How do you grip a protein surface where exposed strands offer hydrophobic side chains, but the loops around them mix positive and negative charges? That is the problem posed by this site on an acyltransferase from Blautia, and our binder is an antibody Fv.

Target sequence: MIELADNVRLSFNVTFVTHDGGTWAFRDNKRYADVIRYGKIYVGEHTFIGTGVIIMPGVTIGKRCVIGAGAVITRDIPANSVAVGVPAKVISTTEQYAEKCLKEQRTYNKEEYLRDKRKYLLEWLK

Starting design: VH: QVQLQQSGAELVKPGASVKLSCKASGYDFTKYEENWVRQRPEQGLEWIGWIWPKTGKIQYNEKFKGKATLTTDTSSSTAYMQLSRLTSEDSAVYFCARNDDSDALSYWGQGTLVTVSA VL: DIVMTQSPATLSVTPGDRVSLSCRASQSIHGFIHWYQQKSHESPRLLIKYAKLLASGIPSRFSGSGSGSDFTLSINSVEPEDVGVYYCQNVYDPPYTFGAGTKLELK

This is the structural model for those sequences.
Amino acid sequence: MIELADNVRLSFNVTFVTHDGGTWAFRDNKRYADVIRYGKIYVGEHTFIGTGVIIMPGVTIGKRCVIGAGAVITRDIPANSVAVGVPAKVISTTEQYAEKCLKEQRTYNKEEYLRDKRKYLLEWLK
Amino acid sequence: QVQLQQSGAELVKPGASVKLSCKASGYDFTKYEENWVRQRPEQGLEWIGWIWPKTGKIQYNEKFKGKATLTTDTSSSTAYMQLSRLTSEDSAVYFCARNDDSDALSYWGQGTLVTVSA
Amino acid sequence: DIVMTQSPATLSVTPGDRVSLSCRASQSIHGFIHWYQQKSHESPRLLIKYAKLLASGIPSRFSGSGSGSDFTLSINSVEPEDVGVYYCQNVYDPPYTFGAGTKLELK
Repeated sequence: MIELADNVRLSFNVTFVTHDGGTWAFRDNKRYADVIRYGKIYVGEHTFIGTGVIIMPGVTIGKRCVIGAGAVITRDIPANSVAVGVPAKVISTTEQYAEKCLKEQRTYNKEEYLRDKRKYLLEWLK
Repeated sequence: QVQLQQSGAELVKPGASVKLSCKASGYDFTKYEENWVRQRPEQGLEWIGWIWPKTGKIQYNEKFKGKATLTTDTSSSTAYMQLSRLTSEDSAVYFCARNDDSDALSYWGQGTLVTVSA
Repeated sequence: DIVMTQSPATLSVTPGDRVSLSCRASQSIHGFIHWYQQKSHESPRLLIKYAKLLASGIPSRFSGSGSGSDFTLSINSVEPEDVGVYYCQNVYDPPYTFGAGTKLELK
């Protein structure tokens, strides 16, 4: 029904939808009386699922994905993808996202280093 | 270490079917997708589809639906592709290939030549 | 279907040349592209993953660049063993189509 591979991380309020309740609207018609929709959900290893994500039936999310908060996953997400939105769309590779984060970390570290250096020099002058 | 050993060349008549095999070794067969790729003479590569033994999930290139049928036998670590209603346009080399964690085709079989001739 | 257009169709080079092979997707695929090399009578060999990542065992003279819909494979100093056909592959949305290939040959 639901399978999470190794090192999958879930944030808060992640919803796994394994049945399509919408079939209720037409199951009283004899033509559709036996229609039942189930969908196994699989999440690949090392994938992060953000807060409030909803995953629809039958979805496979690949390895090493980053699923943005509030996304509604209606289709399979290939490995190494950053996906966001309702319905979720892939907007970059995980590597592209990691490189962006690394750039931002380096910039932050430089600014923090310069701040600390100034503080250190002020202590030395004391 | 990782190896994909494909079955031997096939000479078949138009209208027949053929079943190609790809035996995997050196890894957990169920953890990766087995892809199939066609290469016709003097032409490039065409993606046919993949099958994932762990779940049985298959994705076909729409162009090959009805032509190719993908199956696996996990007990023998073997992937199969059946090609149906063969015509001369199906004469080609057929590769199997395993993905890696990036969904790149990092391991390839040696290819199986299929020749369709009256 | 996403169409991958490779150019040039054939590139004649002298060992030591720096060369660039182009691949253009019919829509943005962000960075969801892989590159392969196929030498005569061999199976394809993975070169570059996700536009830029060198596959294991590939010499550093190979590199990849681009994002969106325009991608480039570069060889900074061609060696005789680099002769072959180079394919790009869309891996953003199925079907996972290949380009028609660029044939790299010696003058």

Every structure and binding outcome here is computed, with nothing measured at the bench. Binder residues are labelled VH or VL, and numbering runs sequentially along each chain rather than following an antibody scheme. Each variant is built on the best design so far, the parent.

## Variant 1: VH 57

With K to S at position 57 of VH, predicted affinity falls. In the parent, this CDR-H2 lysine hydrogen-bonds to target T60 and forms a salt bridge with target D76. Serine is short and uncharged, so it probably cannot do the same job, although the variant's pose is too uncertain to tell.

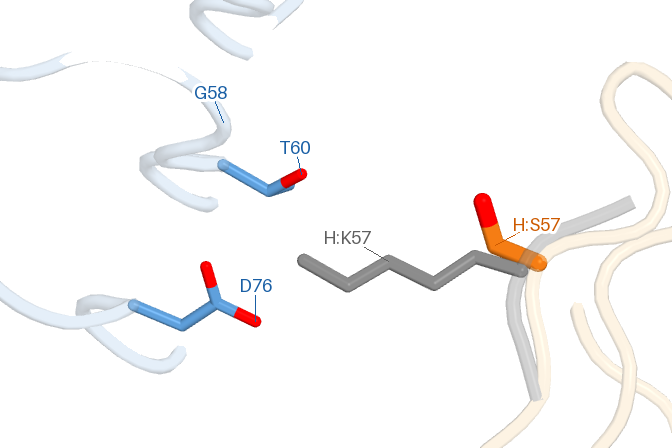
K to S at VH position 57 is overlaid on the parent's pose, with the old side chain gray, the new one orange, and target G58, T60 and D76 blue. In every panel, a dashed line is a polar contact in that particular model; the text counts only contacts that most of the models share.

## Variant 2: VH 57 and 103, VL 31 and 92

VH takes K to N at position 57 and D to N at 103, while VL takes G to M at 31 and Y to R at 92. With these applied, binding is predicted to be reduced.

No reliable pose emerges. The mutations remove the charge facing target D76 and alter residues that hydrogen-bond to the backbone of target A79 and V90, so several causes are plausible.

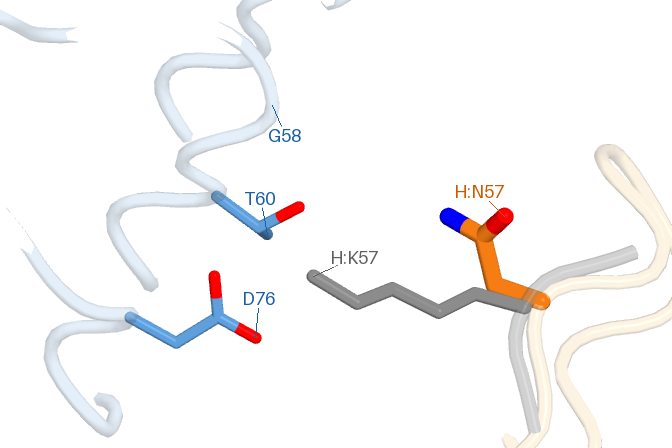
K to N at VH position 57 is overlaid on the parent's pose beside target G58, T60 and D76.

## Variant 3: VH 55

Once T to I at position 55 of VH is introduced, the binder is predicted to bind far more tightly. The threonine has no consistent partner, whereas isoleucine rests against target K40 and Y42. A larger nonpolar side chain likely suits the tyrosine ring and the lysine's hydrocarbon stem.

The gain comes even though VL H30 loses its hydrogen bond to the target V90 backbone and VL L53 eases away from target E95. This becomes the parent.

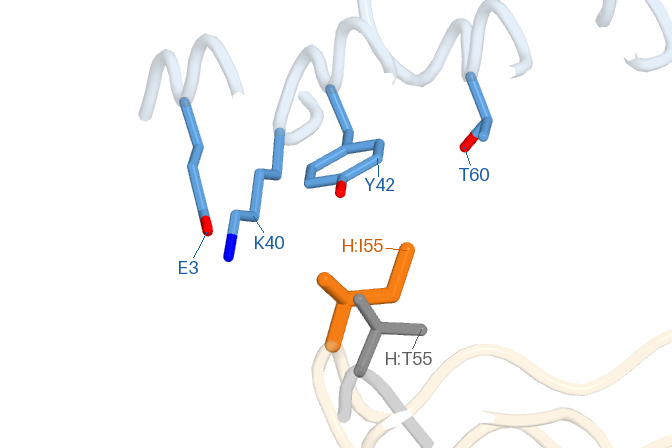
T to I at VH position 55 appears with target E3, K40, Y42 and T60.

## Variant 4: VH 101

Should the binder carry D to G at position 101 of VH, its affinity is expected to fall. This CDR-H3 aspartate forms a salt bridge with target K63, which glycine only grazes. VH D103 and VL Y50 also lose hydrogen bonds to the target A79 backbone, though VL H30 regains its bond to target V90. The missing charge, perhaps with a floppier loop, is the likely cost.

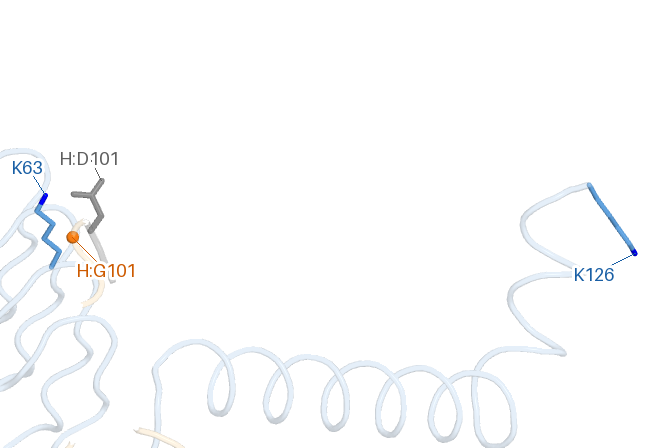
D to G at VH position 101 appears with target K63 and K126.

## Variant 5: VL 92

With Y to E at position 92 of VL, predicted affinity falls sharply. The CDR-L3 tyrosine lies against target V90 and hydrogen-bonds to its backbone. The variant cannot be placed with confidence, but a carboxylate is presumably a poor cover for valine, since burying it means stripping away water.

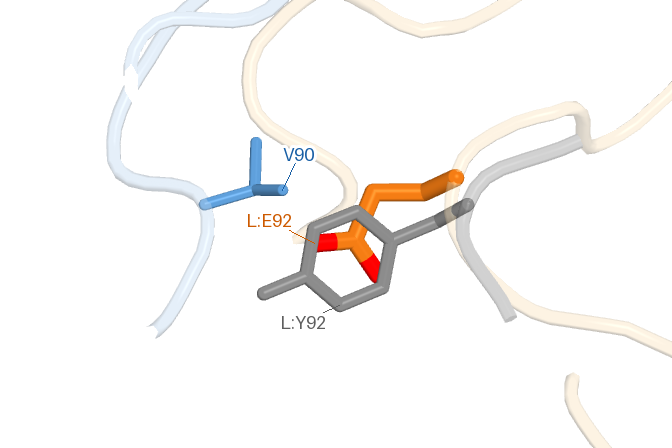
Y to E at VL position 92 appears with target V90.

## Variant 6: VH 52 and 102

With W to F at position 52 and S to D at 102 applied to VH, modelled binding is enhanced. Phenylalanine keeps the tryptophan's contact with target Y42. Aspartate hydrogen-bonds to target N80, which serine hardly reaches, and VH K54 settles against target E3.

The new hydrogen bond is an attractive explanation, but neither mutation is tested alone. Both pass into the new parent.

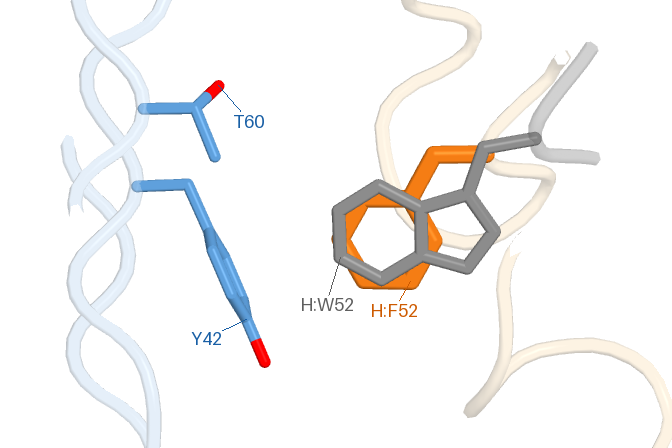
W to F at VH position 52 appears with target Y42 and T60.

## Variant 7: VH 52, VL 32, 53 and 93

Here F to L at position 52 of VH joins three VL mutations: F to M at 32, L to F at 53 and D to N at 93. Once these are in place, the binder is predicted to bind far more loosely.

In the parent, VL F32 spreads across target P78, S81, V90, S92 and T93, VL D93 pairs with target R75, and VH F52 meets target Y42. Losing those rings and that charge could all hurt, but there is no trustworthy pose to inspect.

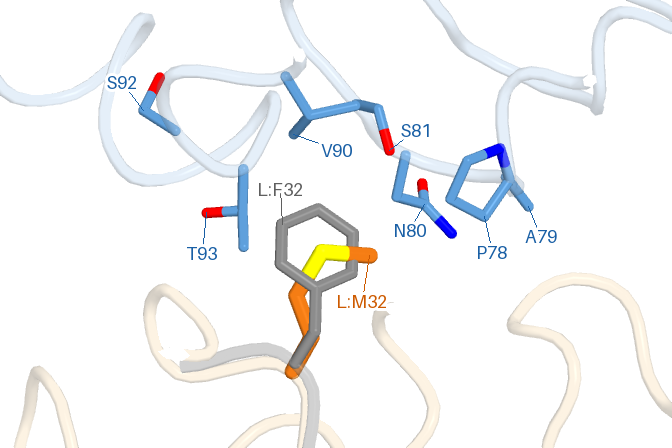
F to M at VL position 32 appears with target P78, S81, V90, S92, T93 and their neighbours.

## Variant 8: VH 54, VL 50

Should the binder carry K to R at position 54 of VH and Y to D at 50 of VL, its predicted affinity will drop steeply. Arginine preserves the salt bridge with target E3. Aspartate, however, gives up the tyrosine's packing and hydrogen bond with target N80. Elsewhere, VH K57 stops packing against target T60, and VL H30 loses a backbone hydrogen bond with target Q96. Suspicion falls on VL 50, though that mutation is not isolated.

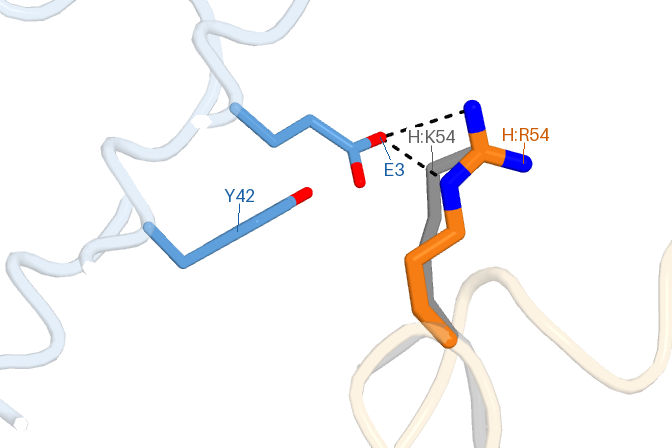
K to R at VH position 54 appears with target E3 and Y42.

## Variant 9: VH 54 and 103

With K to R at position 54 and D to E at 103, both in VH, predicted affinity stays about where it was. Both keep their charge and their role: arginine pairs with target E3, and glutamate hydrogen-bonds to the target A79 backbone. Glutamate also leans on target P78 and A79, without evident benefit. The parent stays.

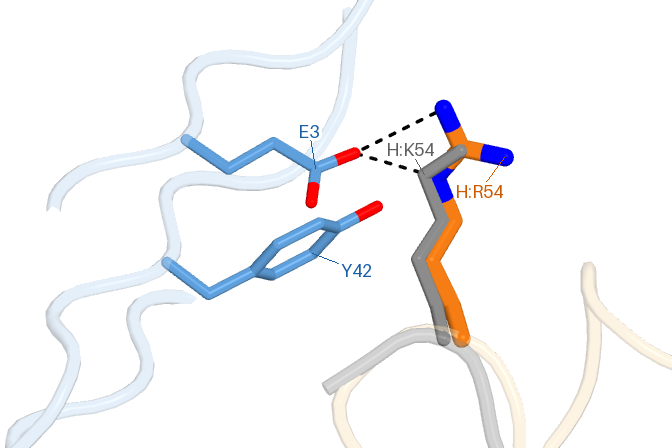
K to R at VH position 54 is shown beside target E3 and Y42.

## Variant 10: VH 32 and 101

With Y to F at position 32 and D to R at 101 applied to VH, computed binding is reduced. Either ring at VH 32 merely brushes target K63. At VH 101, the salt bridge to that lysine disappears and a positive charge lands near target R64. Together with the glycine result, this suggests that an acid fits here, despite nearby target E45.

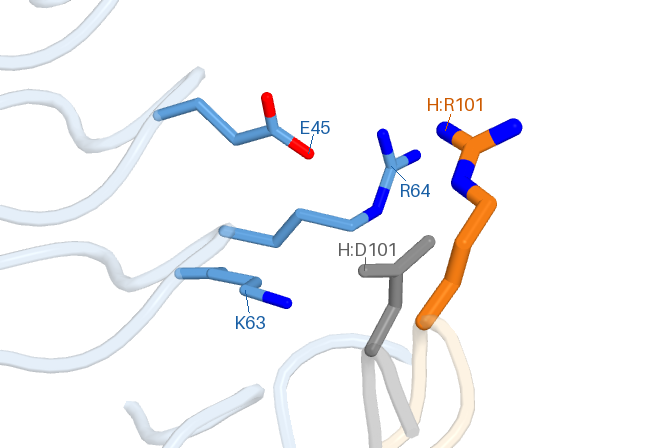
D to R at VH position 101 appears with target E45, K63 and R64.

## Variant 11: VH 52

Once F to L at position 52 of VH is made alone, the binder is predicted to bind more loosely. Phenylalanine sits against target Y42, while leucine finds no lasting contact. Being hydrophobic is apparently not enough, and the ring's reach and flat face probably matter.

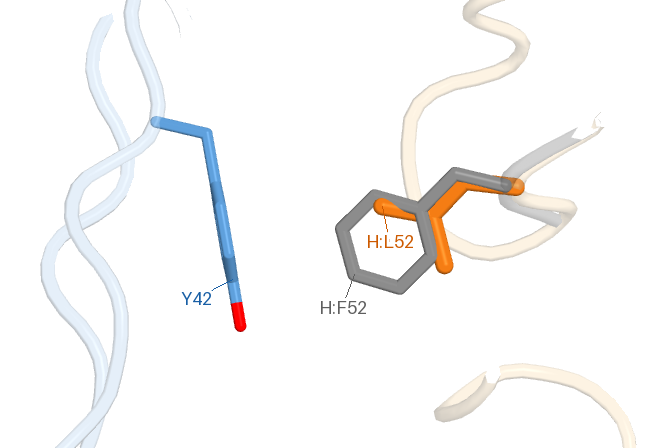
F to L at VH position 52 appears with target Y42.

## Variant 12: VH 54, VL 53, 92 and 93

This variant combines K to R at position 54 of VH with L to R at 53, Y to L at 92 and D to E at 93 of VL. Should the binder carry all four, its affinity is expected to rise.

The salt bridges from VH 54 to target E3 and from VL 93 to target R75 persist. VL L92 still covers target V90 but lacks the tyrosine's hydrogen bond to its backbone, which VL H30 now engages. VL R53, like the leucine before it, only skims target E95, though opposite charges may help at a distance. No single mutation can claim the gain, and all four enter the new parent.

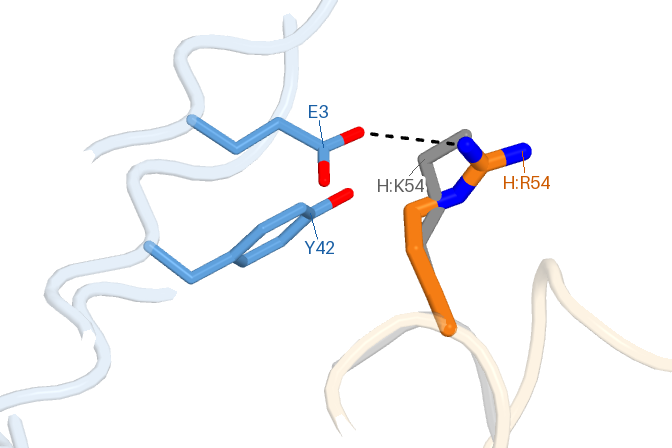
K to R at VH position 54 is drawn with target E3 and Y42.

## Variant 13: VH 32, 52 and 103, VL 92

VH takes Y to W at position 32, F to M at 52 and D to T at 103, and VL takes L to I at 92. With these mutations, predicted affinity falls.

VH W32 stays peripheral, VH M52 still meets target Y42, and VL I92 still meets target V90. But VH T103 loses the hydrogen bond to the target A79 backbone, and VL E93 loses its salt bridge with target R75. Those polar losses may explain the decline.

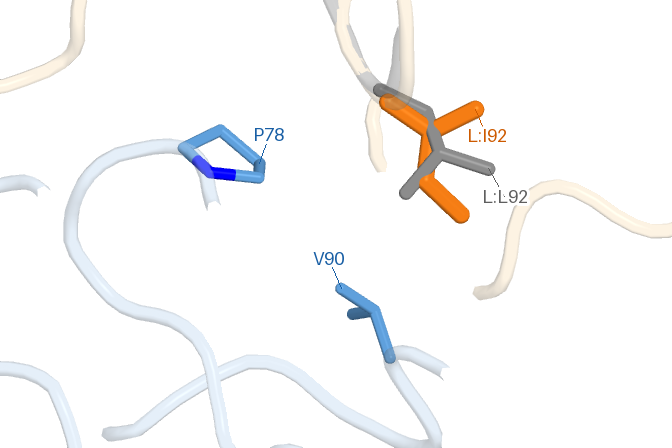
L to I at VL position 92 appears with target P78 and V90.

## Variant 14: VH 31, 50, 52 and 55

All four mutations are in VH: K to Q at position 31, W to R at 50, F to V at 52 and I to D at 55. Once they are made, the modelled binder holds the target more loosely.

The first two give up only glancing contacts. VH V52 and D55 both let go of target Y42, although the aspartate touches target K40. Uncovering that tyrosine is a likely cause, consistent with variants 3 and 11.

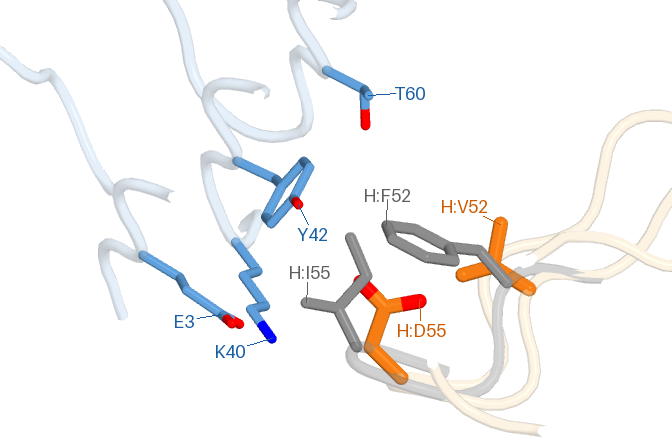
I to D at VH position 55 and F to V at VH position 52 appear with target E3, K40, Y42 and T60.

## Variant 15: VH 103, VL 55

Should the binder carry D to E at position 103 of VH and A to V at 55 of VL, its predicted affinity will hold roughly steady. Glutamate again keeps the backbone hydrogen bond to target A79 and adds contact with target P78 and A79. Neither residue at VL 55 consistently reaches the target. These mutations are not carried forward.

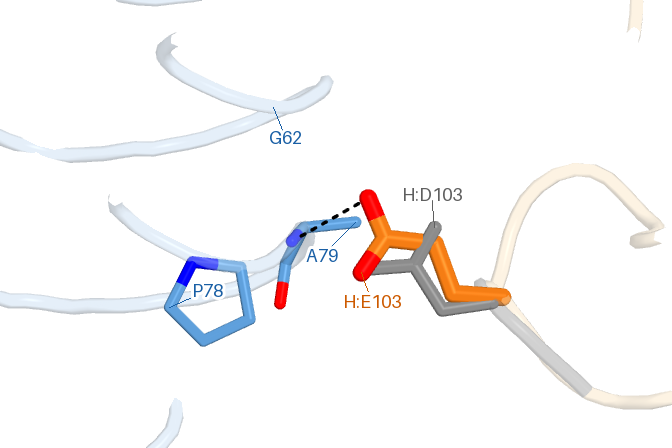
D to E at VH position 103 appears with target G62, P78 and A79.

## What this target wants

The best design is variant 12, predicted to bind far better than the start. It carries VH F52, R54, I55 and D102, with VL R53, L92 and E93.

Final design: VH: QVQLQQSGAELVKPGASVKLSCKASGYDFTKYEENWVRQRPEQGLEWIGWIFPRIGKIQYNEKFKGKATLTTDTSSSTAYMQLSRLTSEDSAVYFCARNDDDDALSYWGQGTLVTVSA VL: DIVMTQSPATLSVTPGDRVSLSCRASQSIHGFIHWYQQKSHESPRLLIKYAKRLASGIPSRFSGSGSGSDFTLSINSVEPEDVGVYYCQNVLEPPYTFGAGTKLELK

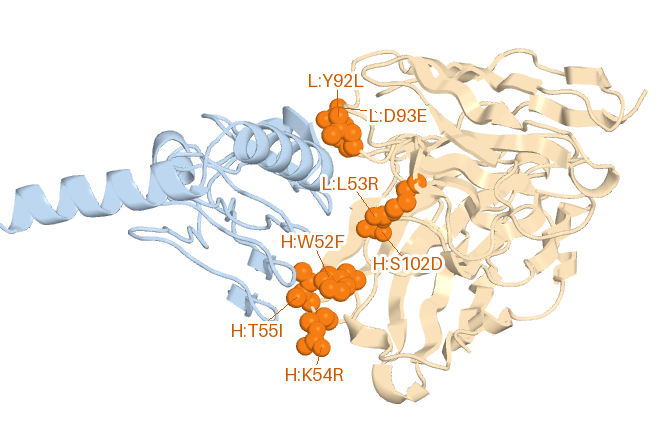
The final complex shows the target in pale blue and the binder in pale orange, with side chains that differ from the start as orange spheres.

The predictions favor nonpolar cover for the target's exposed strands. Target Y42 is best served by an aromatic ring at VH 52 and isoleucine at VH 55, the one mutation that gives a large gain alone. Around target V90, the favored design keeps phenylalanine at VL 32, a hydrophobic side chain at VL 92, and VL H30 to bond with the backbone.

Around those patches, the predictions favor matched charges: bases at VH 54 and 57 for target E3 and D76, and acids at VH 101 and VL 93 for target K63 and R75. VH D102 and VL Y50 hydrogen-bond to target N80, and either acid at VH 103 serves the target A79 backbone.

They argue against a charge at VL 92, a small aliphatic residue at VH 52, and removing the charges at VH 57 or 101. Replacing the rings at VL 32 and 50 also looks risky, though that evidence comes only from combined mutations.